The residue to watch on this target is a tyrosine, the second of a side-by-side pair on a helix. Around it lie a greasy helix face on one side and a cluster of arginines on the other. The target is a tetratricopeptide repeat-like domain-containing protein from Betaproteobacteria, and the binder is an 88-residue minibinder.

Target: MRGQAGLWKESDALLKANLIKSHSPYYLMSQLGSNAKKQGRTADALDWYSQAFAKSEGPATRLQWGSSYLSALVDMAPQDSKRIEQTASQLITEAANQQGAFYERSARSLQRVGQKLAAWNGKGEHKDVIQRLRQQITPVCAKLPAEGGQKAVCEGVIKA
Starting binder: MSKISVLELLDKLAEFEDYDVEIMPVEGVYIVDGYLVLTFDLFVKESSASSVLEKLKKAVKEKGLILSISAYKTGGYVTYKVKIKEKV

Modelled complex:
Amino acid sequence: MRGQAGLWKESDALLKANLIKSHSPYYLMSQLGSNAKKQGRTADALDWYSQAFAKSEGPATRLQWGSSYLSALVDMAPQDSKRIEQTASQLITEAANQQGAFYERSARSLQRVGQKLAAWNGKGEHKDVIQRLRQQITPVCAKLPAEGGQKAVCEGVIKA
Amino acid sequence: MSKISVLELLDKLAEFEDYDVEIMPVEGVYIVDGYLVLTFDLFVKESSASSVLEKLKKAVKEKGLILSISAYKTGGYVTYKVKIKEKV
């Protein structure tokens, strides 16, 4: 899958040269992941997306980039249920520790997580993982006020 | 060797982030027909959409880059589908 190797090598080299100077390297890492994915370099792509999530900063940004990493794991390594569960669990933990996690941008990120996990468990093949994640998020949702919609969003994230 | 303004803009995209503004990288950075191309979507609350668009246009213009953008509205939000190009 290296028919465009010269173009990809040039693109990758430019992105990597700018990583050291970057204030927000996670955007560059995400692009390196996308380049790797287009070239069929699945392991490299997932590694770049993992680093993009790890380097992302800000509560809402971390939920967005973590949801993107989770989505990539489900799409490109659906058999790696341990990493998928670990990533989803981390996102629930981070959501529990911030205001507004189930509002606007952050709610959309978490809803995307839920949709991806539901598709991943489409035939019940990951029921145990989904049950553990539901058990984790249940007390998080219980603490939210009924008014304002966040509680309803939270309760709908991890689908049965 | 030359400066790559598209990559400098990419590094600055975090400055556009807000609760009202979500940046969604779509296709990454690629080379086609002698251009280095950056694509992403901006999902913006309608009340902020005009000011966010003007900020993006200014940043792109200041770097001398080619901007292509289209927009659609859904449920109080605007989605800007953004493509920025640089001749390489």

Structures and changes in binding alike are computed by a model that judges predicted interfaces; nothing here is measured.

That tyrosine is the target's Y27. In the starting model, binder L10, L13 and I23 pack against it, and binder E17 hydrogen-bonds to it while pairing with the target's R105. Binder I4, L7 and L36 cover the target's L14. Binder E22 faces the target's R108 and R112. Each mutant below is built on the incumbent, the best design so far.

## Mutant 1: K3A + I4E

Up, down, or flat: binding after K3A + I4E, both in the binder's first helix?

Result: Up, by prediction, and the mutant becomes the incumbent. I4 packs on the target's L14; E4 gives that up for a salt bridge with the target's K21. Position 3 has no steady contact before or after. The new charge pair is a plausible reason, though the two mutations are not tested apart.

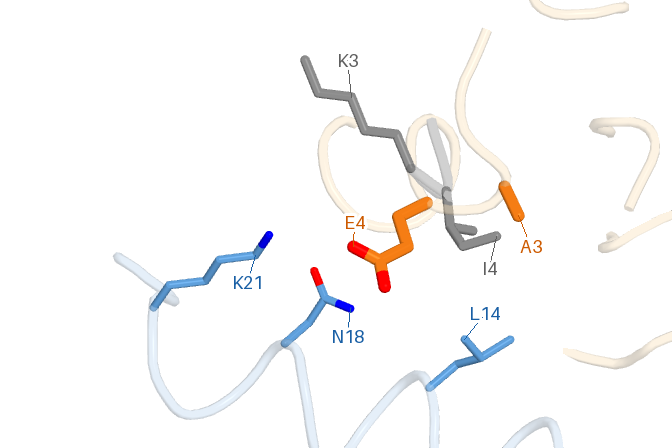
I4E and K3A near target L14, N18 and K21, with the old side chains in gray, the new ones in orange and the target's residues in blue. These views use one predicted model apiece and draw its polar contacts as dashes; some don't hold up in repeat predictions, and the text doesn't count them.

## Mutant 2: E4R + L7R + I23V

Say whether E4R + L7R + I23V raises binding.

Result: It doesn't; the model expects it to lower binding, and the incumbent stays. R4 loses the salt bridge with the target's K21. L7 packs on the target's L14, L15 and N18, whereas R7 bonds to N18 and lies against K21, S22 and L28. V23 keeps I23's contacts, packing on Y27 and a backbone hydrogen bond to Q64. Putting two positive charges near a lysine probably hurts, but the mutations come as a set.

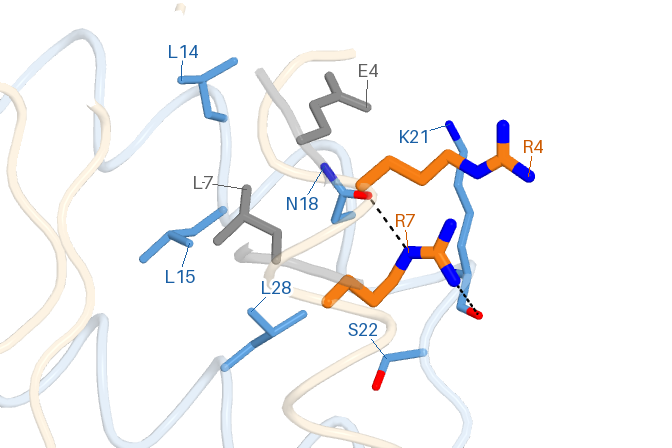
L7R and E4R beside target L14, L15, N18, K21, S22 and L28.

## Mutant 3: E17I + Y19N

Is E17I + Y19N, in the loop after the first helix, likely to make the binder stickier toward the target?

Result: No, likely much less sticky, so the incumbent stays. E17 hydrogen-bonds to the target's Y27 and T61 and forms a salt bridge with R105; I17 only grazes all three. Residue 19 makes slight contact either way. An uncharged, greasy side chain cannot pair with an arginine, which probably accounts for much of the drop.

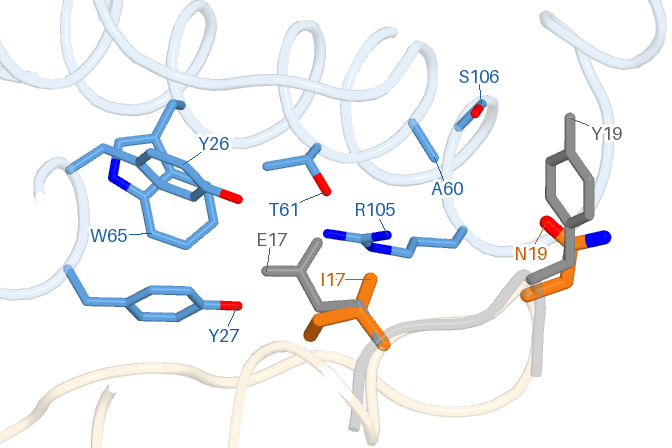
E17I and Y19N near target Y26, Y27, A60, T61, W65, R105 and S106.

## Mutant 4: A14V + E17K + L38F

Would ordering A14V + E17K + L38F give me a better binder than I have now?

Result: No, a much worse binder, the model predicts; the incumbent stays. K17 has no steady target contact, so E17's bonds to Y27 and T61 and its salt bridge with R105 are gone. V14 still packs on the target's Y27, as A14 does. L38 scarcely meets the target's Q31, and F38 finds nothing steady. A positive charge is a poor match for R105, a likely factor within this trio.

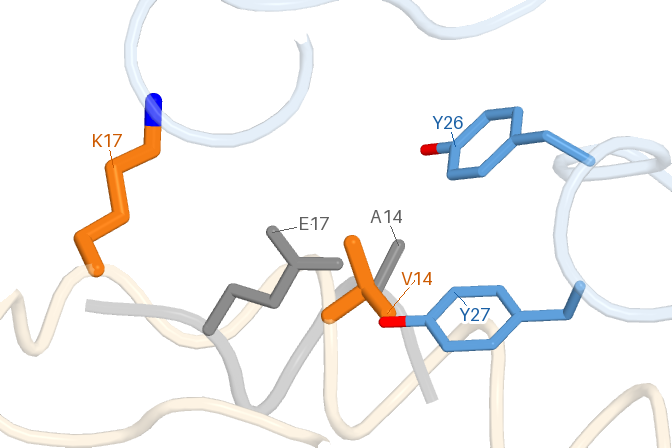
E17K and A14V near target Y26 and Y27, with the old binder laid onto the new pose.

## Mutant 5: Y19M + E27N

Up, down, or flat: binding after Y19M + E27N, one mutation in each of two binder loops?

Result: Down, by prediction, and the incumbent stays. M19 gains packing on the target's E104, where Y19 makes only slight contact with R105. E27 packs on the target's K38 and forms a salt bridge with it; N27 keeps only a hydrogen bond from its backbone. Losing the charge pair may outweigh the new packing.

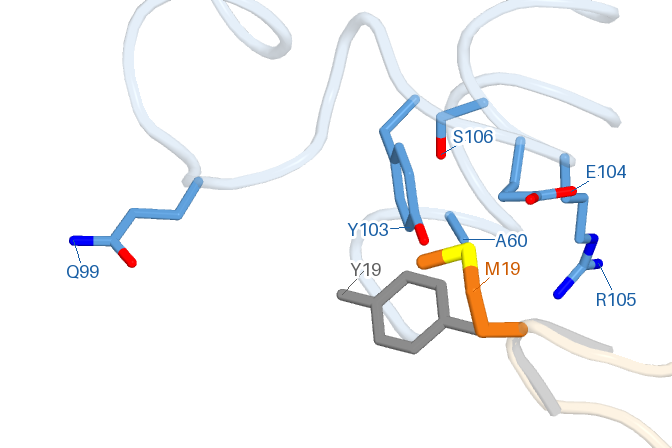
Y19M near target A60, Q99, Y103, E104, R105 and S106.

## Mutant 6: E17F + P25L + L36F

Say whether E17F + P25L + L36F raises binding.

Result: It doesn't; binding is predicted to fall sharply, and the incumbent stays. F17 merely brushes the target's R105 and loses E17's polar contacts with Y27 and T61. P25 packs on the target's Y27 and W65; L25 keeps Y27 but swaps W65 for Q31. F36 still packs on L14. The missing negative charge at 17 is a likely contributor, not an isolated cause.

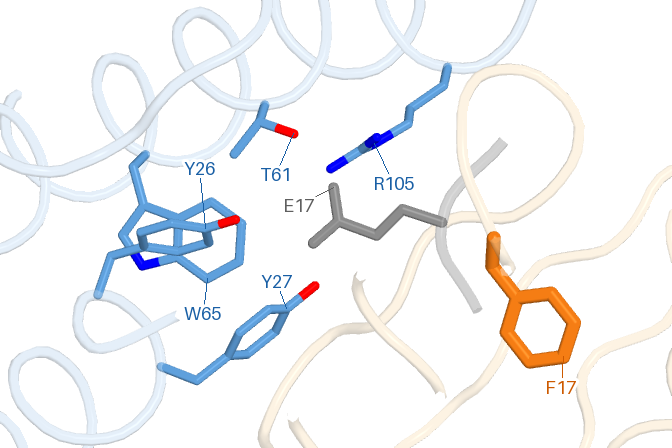
E17F near target Y26, Y27, T61, W65 and R105.

## Mutant 7: L36Y + Y77Q

Is L36Y + Y77Q, both on binder strands, likely to make the binder stickier toward the target?

Result: No, likely less sticky, and the incumbent stays. Y77 hydrogen-bonds to the target's E104 and R108 and packs on R108; Q77 hardly reaches either. Y36 packs on the target's L14 just as L36 does. Glutamine lacks the aromatic ring that can lie against an arginine, which may explain part of the loss.

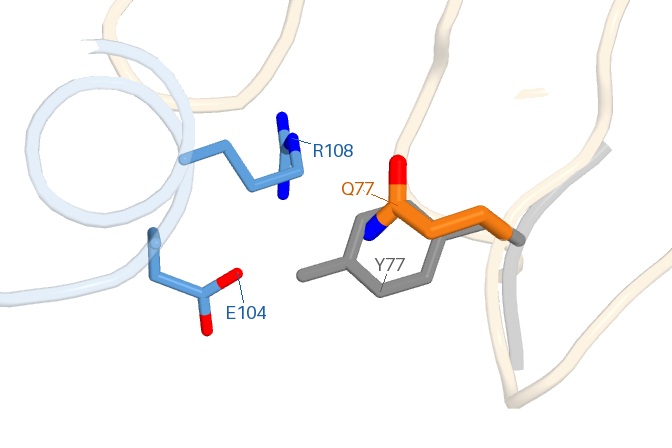
Y77Q beside target E104 and R108.

## Mutant 8: E4T + E22H + K45R

Would ordering E4T + E22H + K45R give me a better binder than I have now?

Result: No, a much worse binder by prediction; the incumbent stays. In the incumbent, E4 pairs with the target's K21, E22 with R108 and R112, and K45 with E104. The model settles on no reliable arrangement for the mutant, so its new contacts cannot be read. Removing two negative charges that face positive residues may matter, but that remains a guess.

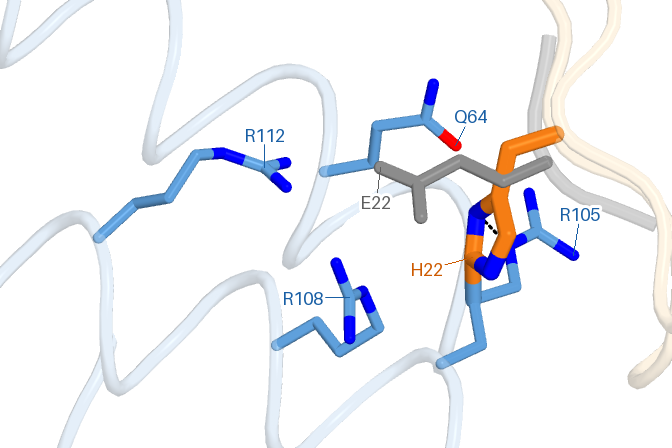
E22H near target Q64, R105, R108 and R112.

## Mutant 9: E22R + E27Q

Up, down, or flat: binding after E22R + E27Q?

Result: Down, and by a lot, the model predicts; the incumbent stays. E22 packs on the target's Q64 and forms salt bridges with R108 and R112. R22 packs on R105 instead and sits close to R108 and R112 with the same charge. Q27 loses the salt bridge with K38, keeping a backbone hydrogen bond. Repulsion among arginines is a reasonable suspect.

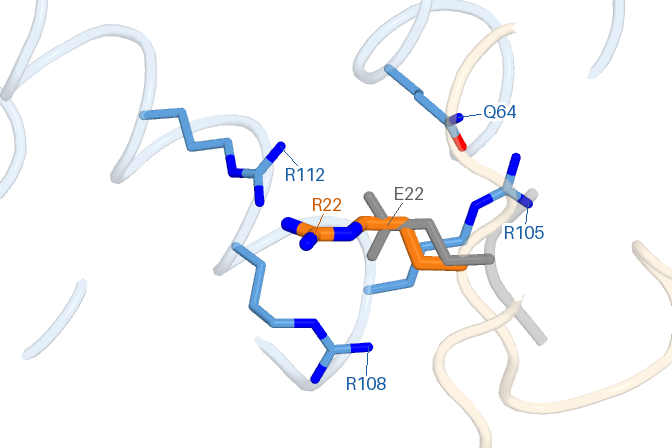
E22R near target Q64, R105, R108 and R112.

## Mutant 10: V29D + I31A + K45F

Say whether V29D + I31A + K45F raises binding.

Result: It doesn't; it is predicted to lower it, and the incumbent stays. V29 packs on the target's L15 and Q31, with backbone hydrogen bonds to S11 and N35; D29 only skims K38. A31 loses I31's packing on L7 but keeps E10 and adds S11. F45 drops the salt bridge with E104. A charged residue suits a greasy patch badly, but the whole pose shifts, so blame cannot be assigned.

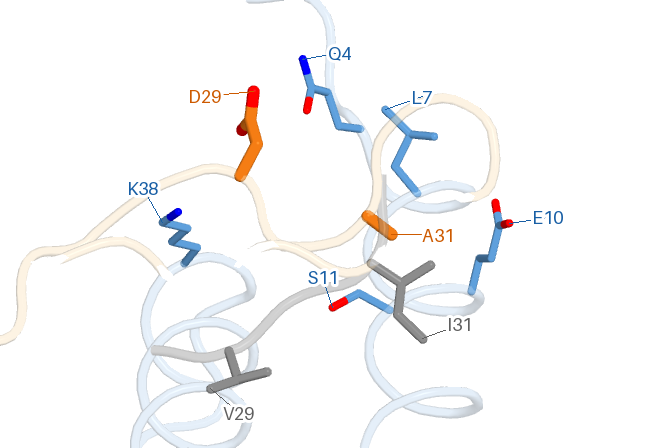
V29D and I31A near target Q4, L7, E10, S11 and K38, with the old binder laid onto the new pose.

## Mutant 11: E17Q + I31M

Is E17Q + I31M likely to make the binder stickier toward the target?

Result: No, likely less sticky; the incumbent stays. Q17 still hydrogen-bonds to the target's Y27 and now to R105, but loses T61 and the salt bridge. M31 keeps I31's packing on L7 and loses E10. Glutamine matches glutamate's size without its charge, so the lost charge probably counts.

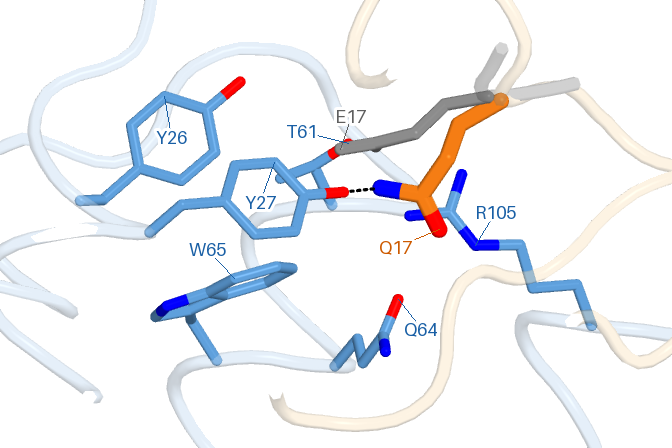
E17Q near target Y26, Y27, T61, Q64, W65 and R105.

## Mutant 12: I23V + I31F

Would ordering I23V + I31F, both on binder strands, give me a better binder than I have now?

Result: Yes, a better binder by prediction, and it becomes the incumbent. V23 preserves I23's packing on the target's Y27 and its backbone hydrogen bond to Q64. F31 holds I31's packing on L7 and E10 and adds S11. The larger aromatic side chain probably covers more surface, though the pair is tested together.

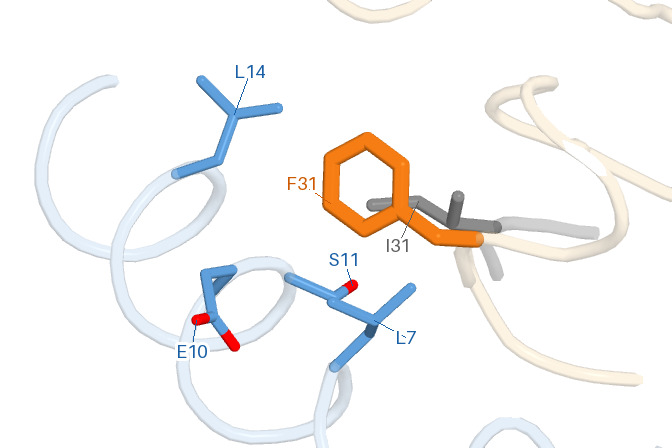
I31F near target L7, E10, S11 and L14.

## Mutant 13: E27G + F43E

Up, down, or flat: binding after E27G + F43E?

Result: Flat, by prediction, so the incumbent stays. E27 pairs with the target's R2 and packs on K38, while G27 has only faint contacts. F43 packs on the target's R108; E43 forms salt bridges with R108 and R112. One charge interaction gained may offset another lost.

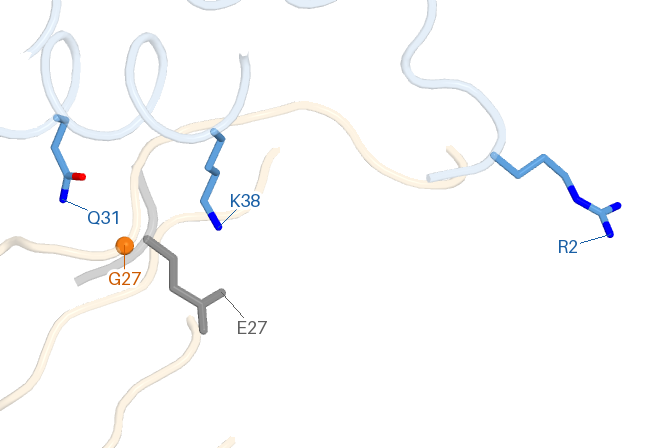
E27G near target R2, Q31 and K38.

## Mutant 14: E27A + Y30W

Say whether E27A + Y30W raises binding.

Result: It doesn't; binding is predicted to drop steeply, and the incumbent stays. A27 loses the salt bridge with the target's R2 and the packing on K38. Y30 hydrogen-bonds to R2 and packs on W8; W30 packs on M1 instead. Tryptophan's extra bulk may displace good contacts, but A27 could share the blame.

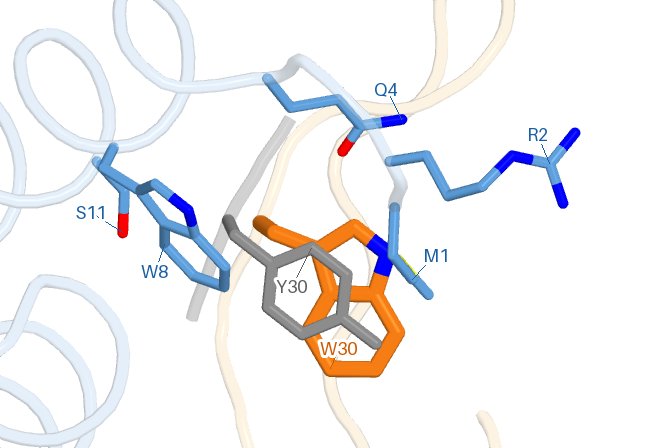
Y30W near target M1, R2, Q4, W8 and S11.

## Mutant 15: D11E + K83E

Is D11E + K83E likely to make the binder stickier toward the target?

Result: No, likely less sticky, and the incumbent stays. E11 keeps the bonds to the target's S22 and to the backbone of H23 and S24, but loses D11's contacts with the H23 side chain and its own backbone bond to S24. K83 sits near the like-charged R2; E83 has no steady contact. The longer acid perhaps fits this spot less well.

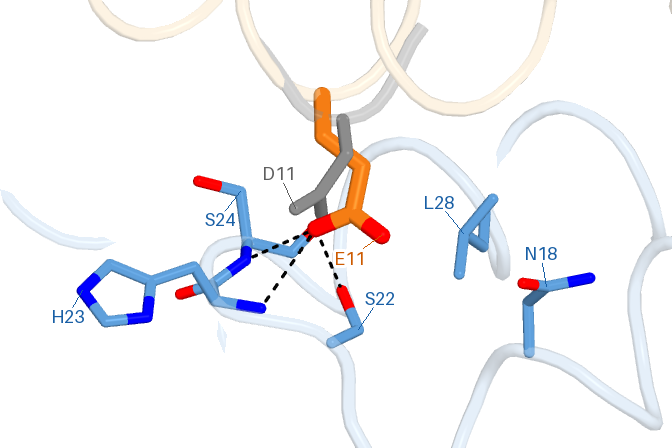
D11E near target N18, S22, H23, S24 and L28.

## Mutant 16: L7I + V29L + F43E

Would ordering L7I + V29L + F43E give me a better binder than I have now?

Result: Yes, a better binder, the model predicts, and it becomes the incumbent. I7 keeps L7's packing on the target's L14 and N18 but leaves L15. L29 keeps V29's packing on L15 and its backbone bonds to S11 and N35, losing Q31. E43 trades F43's packing on R108 for a salt bridge. That charge pair may help, but the three mutations are not separated.

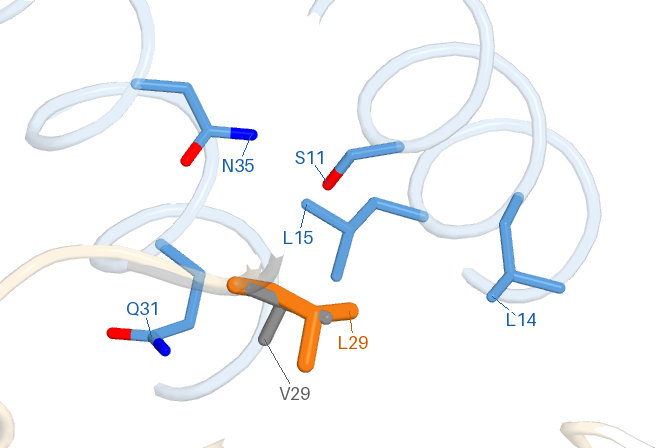
V29L near target S11, L14, L15, Q31 and N35.

## Mutant 17: D11N + T74E

Up, down, or flat: binding after D11N + T74E?

Result: Flat, by prediction; the incumbent stays. N11 keeps the hydrogen bond to the target's S22 and the backbone bond to S24, but loses D11's bonds to the backbone of H23 and S24. Residue 74 touches nothing steadily in either form. The contacts alone would suggest a loss, so they don't explain the tie.

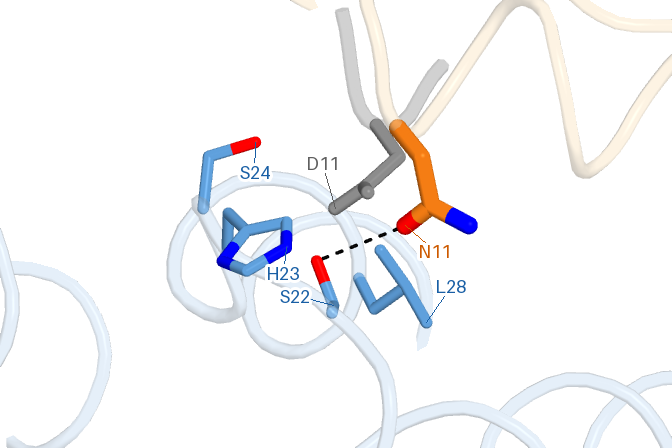
D11N near target S22, H23, S24 and L28.

## Mutant 18: V21A + E27G

Say whether V21A + E27G raises binding.

Result: It doesn't; the model expects it to lower binding, and the incumbent stays. G27 keeps a backbone hydrogen bond to the target's K38 but loses E27's salt bridge and packing. Residue 21 makes slight contact with R105 in both forms. Glycine has no side chain to pair with lysine, a likely part of the loss.

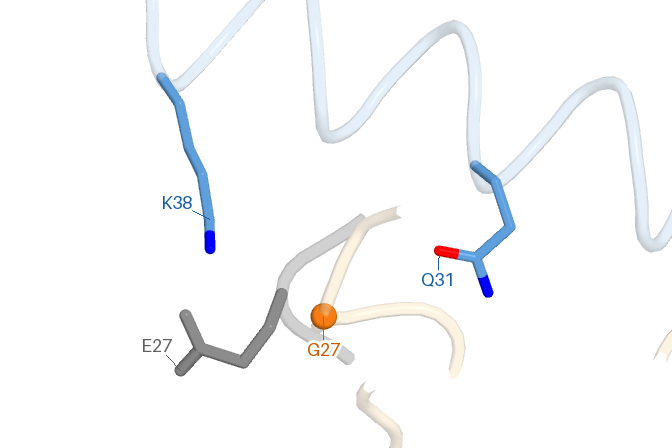
E27G near target Q31 and K38.

## What this target wants

The last incumbent, mutant 16, is the best design overall, with predicted binding far better than the start's.

Final design: MSAESVIELLDKLAEFEDYDVEVMPVEGLYFVDGYLVLTFDLEVKESSASSVLEKLKKAVKEKGLILSISAYKTGGYVTYKVKIKEKV

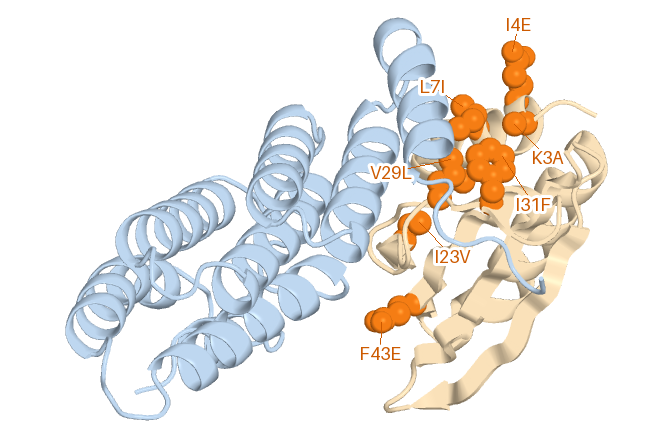
The whole final complex, with the target in pale blue, the binder in pale orange and the side chains that differ from the start as orange spheres.

The predictions favor negative charge facing the target's basic residues. Binder E17 is the clearest case: I, K, F and Q at 17 all appear in weaker mutants, with Q's drop the smaller. E22 looks similar, since mutants carrying H or R there fall far, so avoid positive charge opposite R105, R108 and R112. E43 appears in one flat mutant and one improved one, and E4, facing K21, arrives with a gain. E27 is less certain: N, Q and A accompany losses, while G accompanies one loss and one tie.

Around the target's L7, L14 and L15, the predictions favor greasy side chains: I or L at 7, V or L at 29, and F at 31. Mutants with R7 or D29 weaken. Keep L10, L13 and P25 against Y27; V23 serves there too. At 11, a short polar side chain, D or N, looks safer than E. Y30 and Y77 are worth keeping, as is K45 opposite E104, although none of these three is tested alone.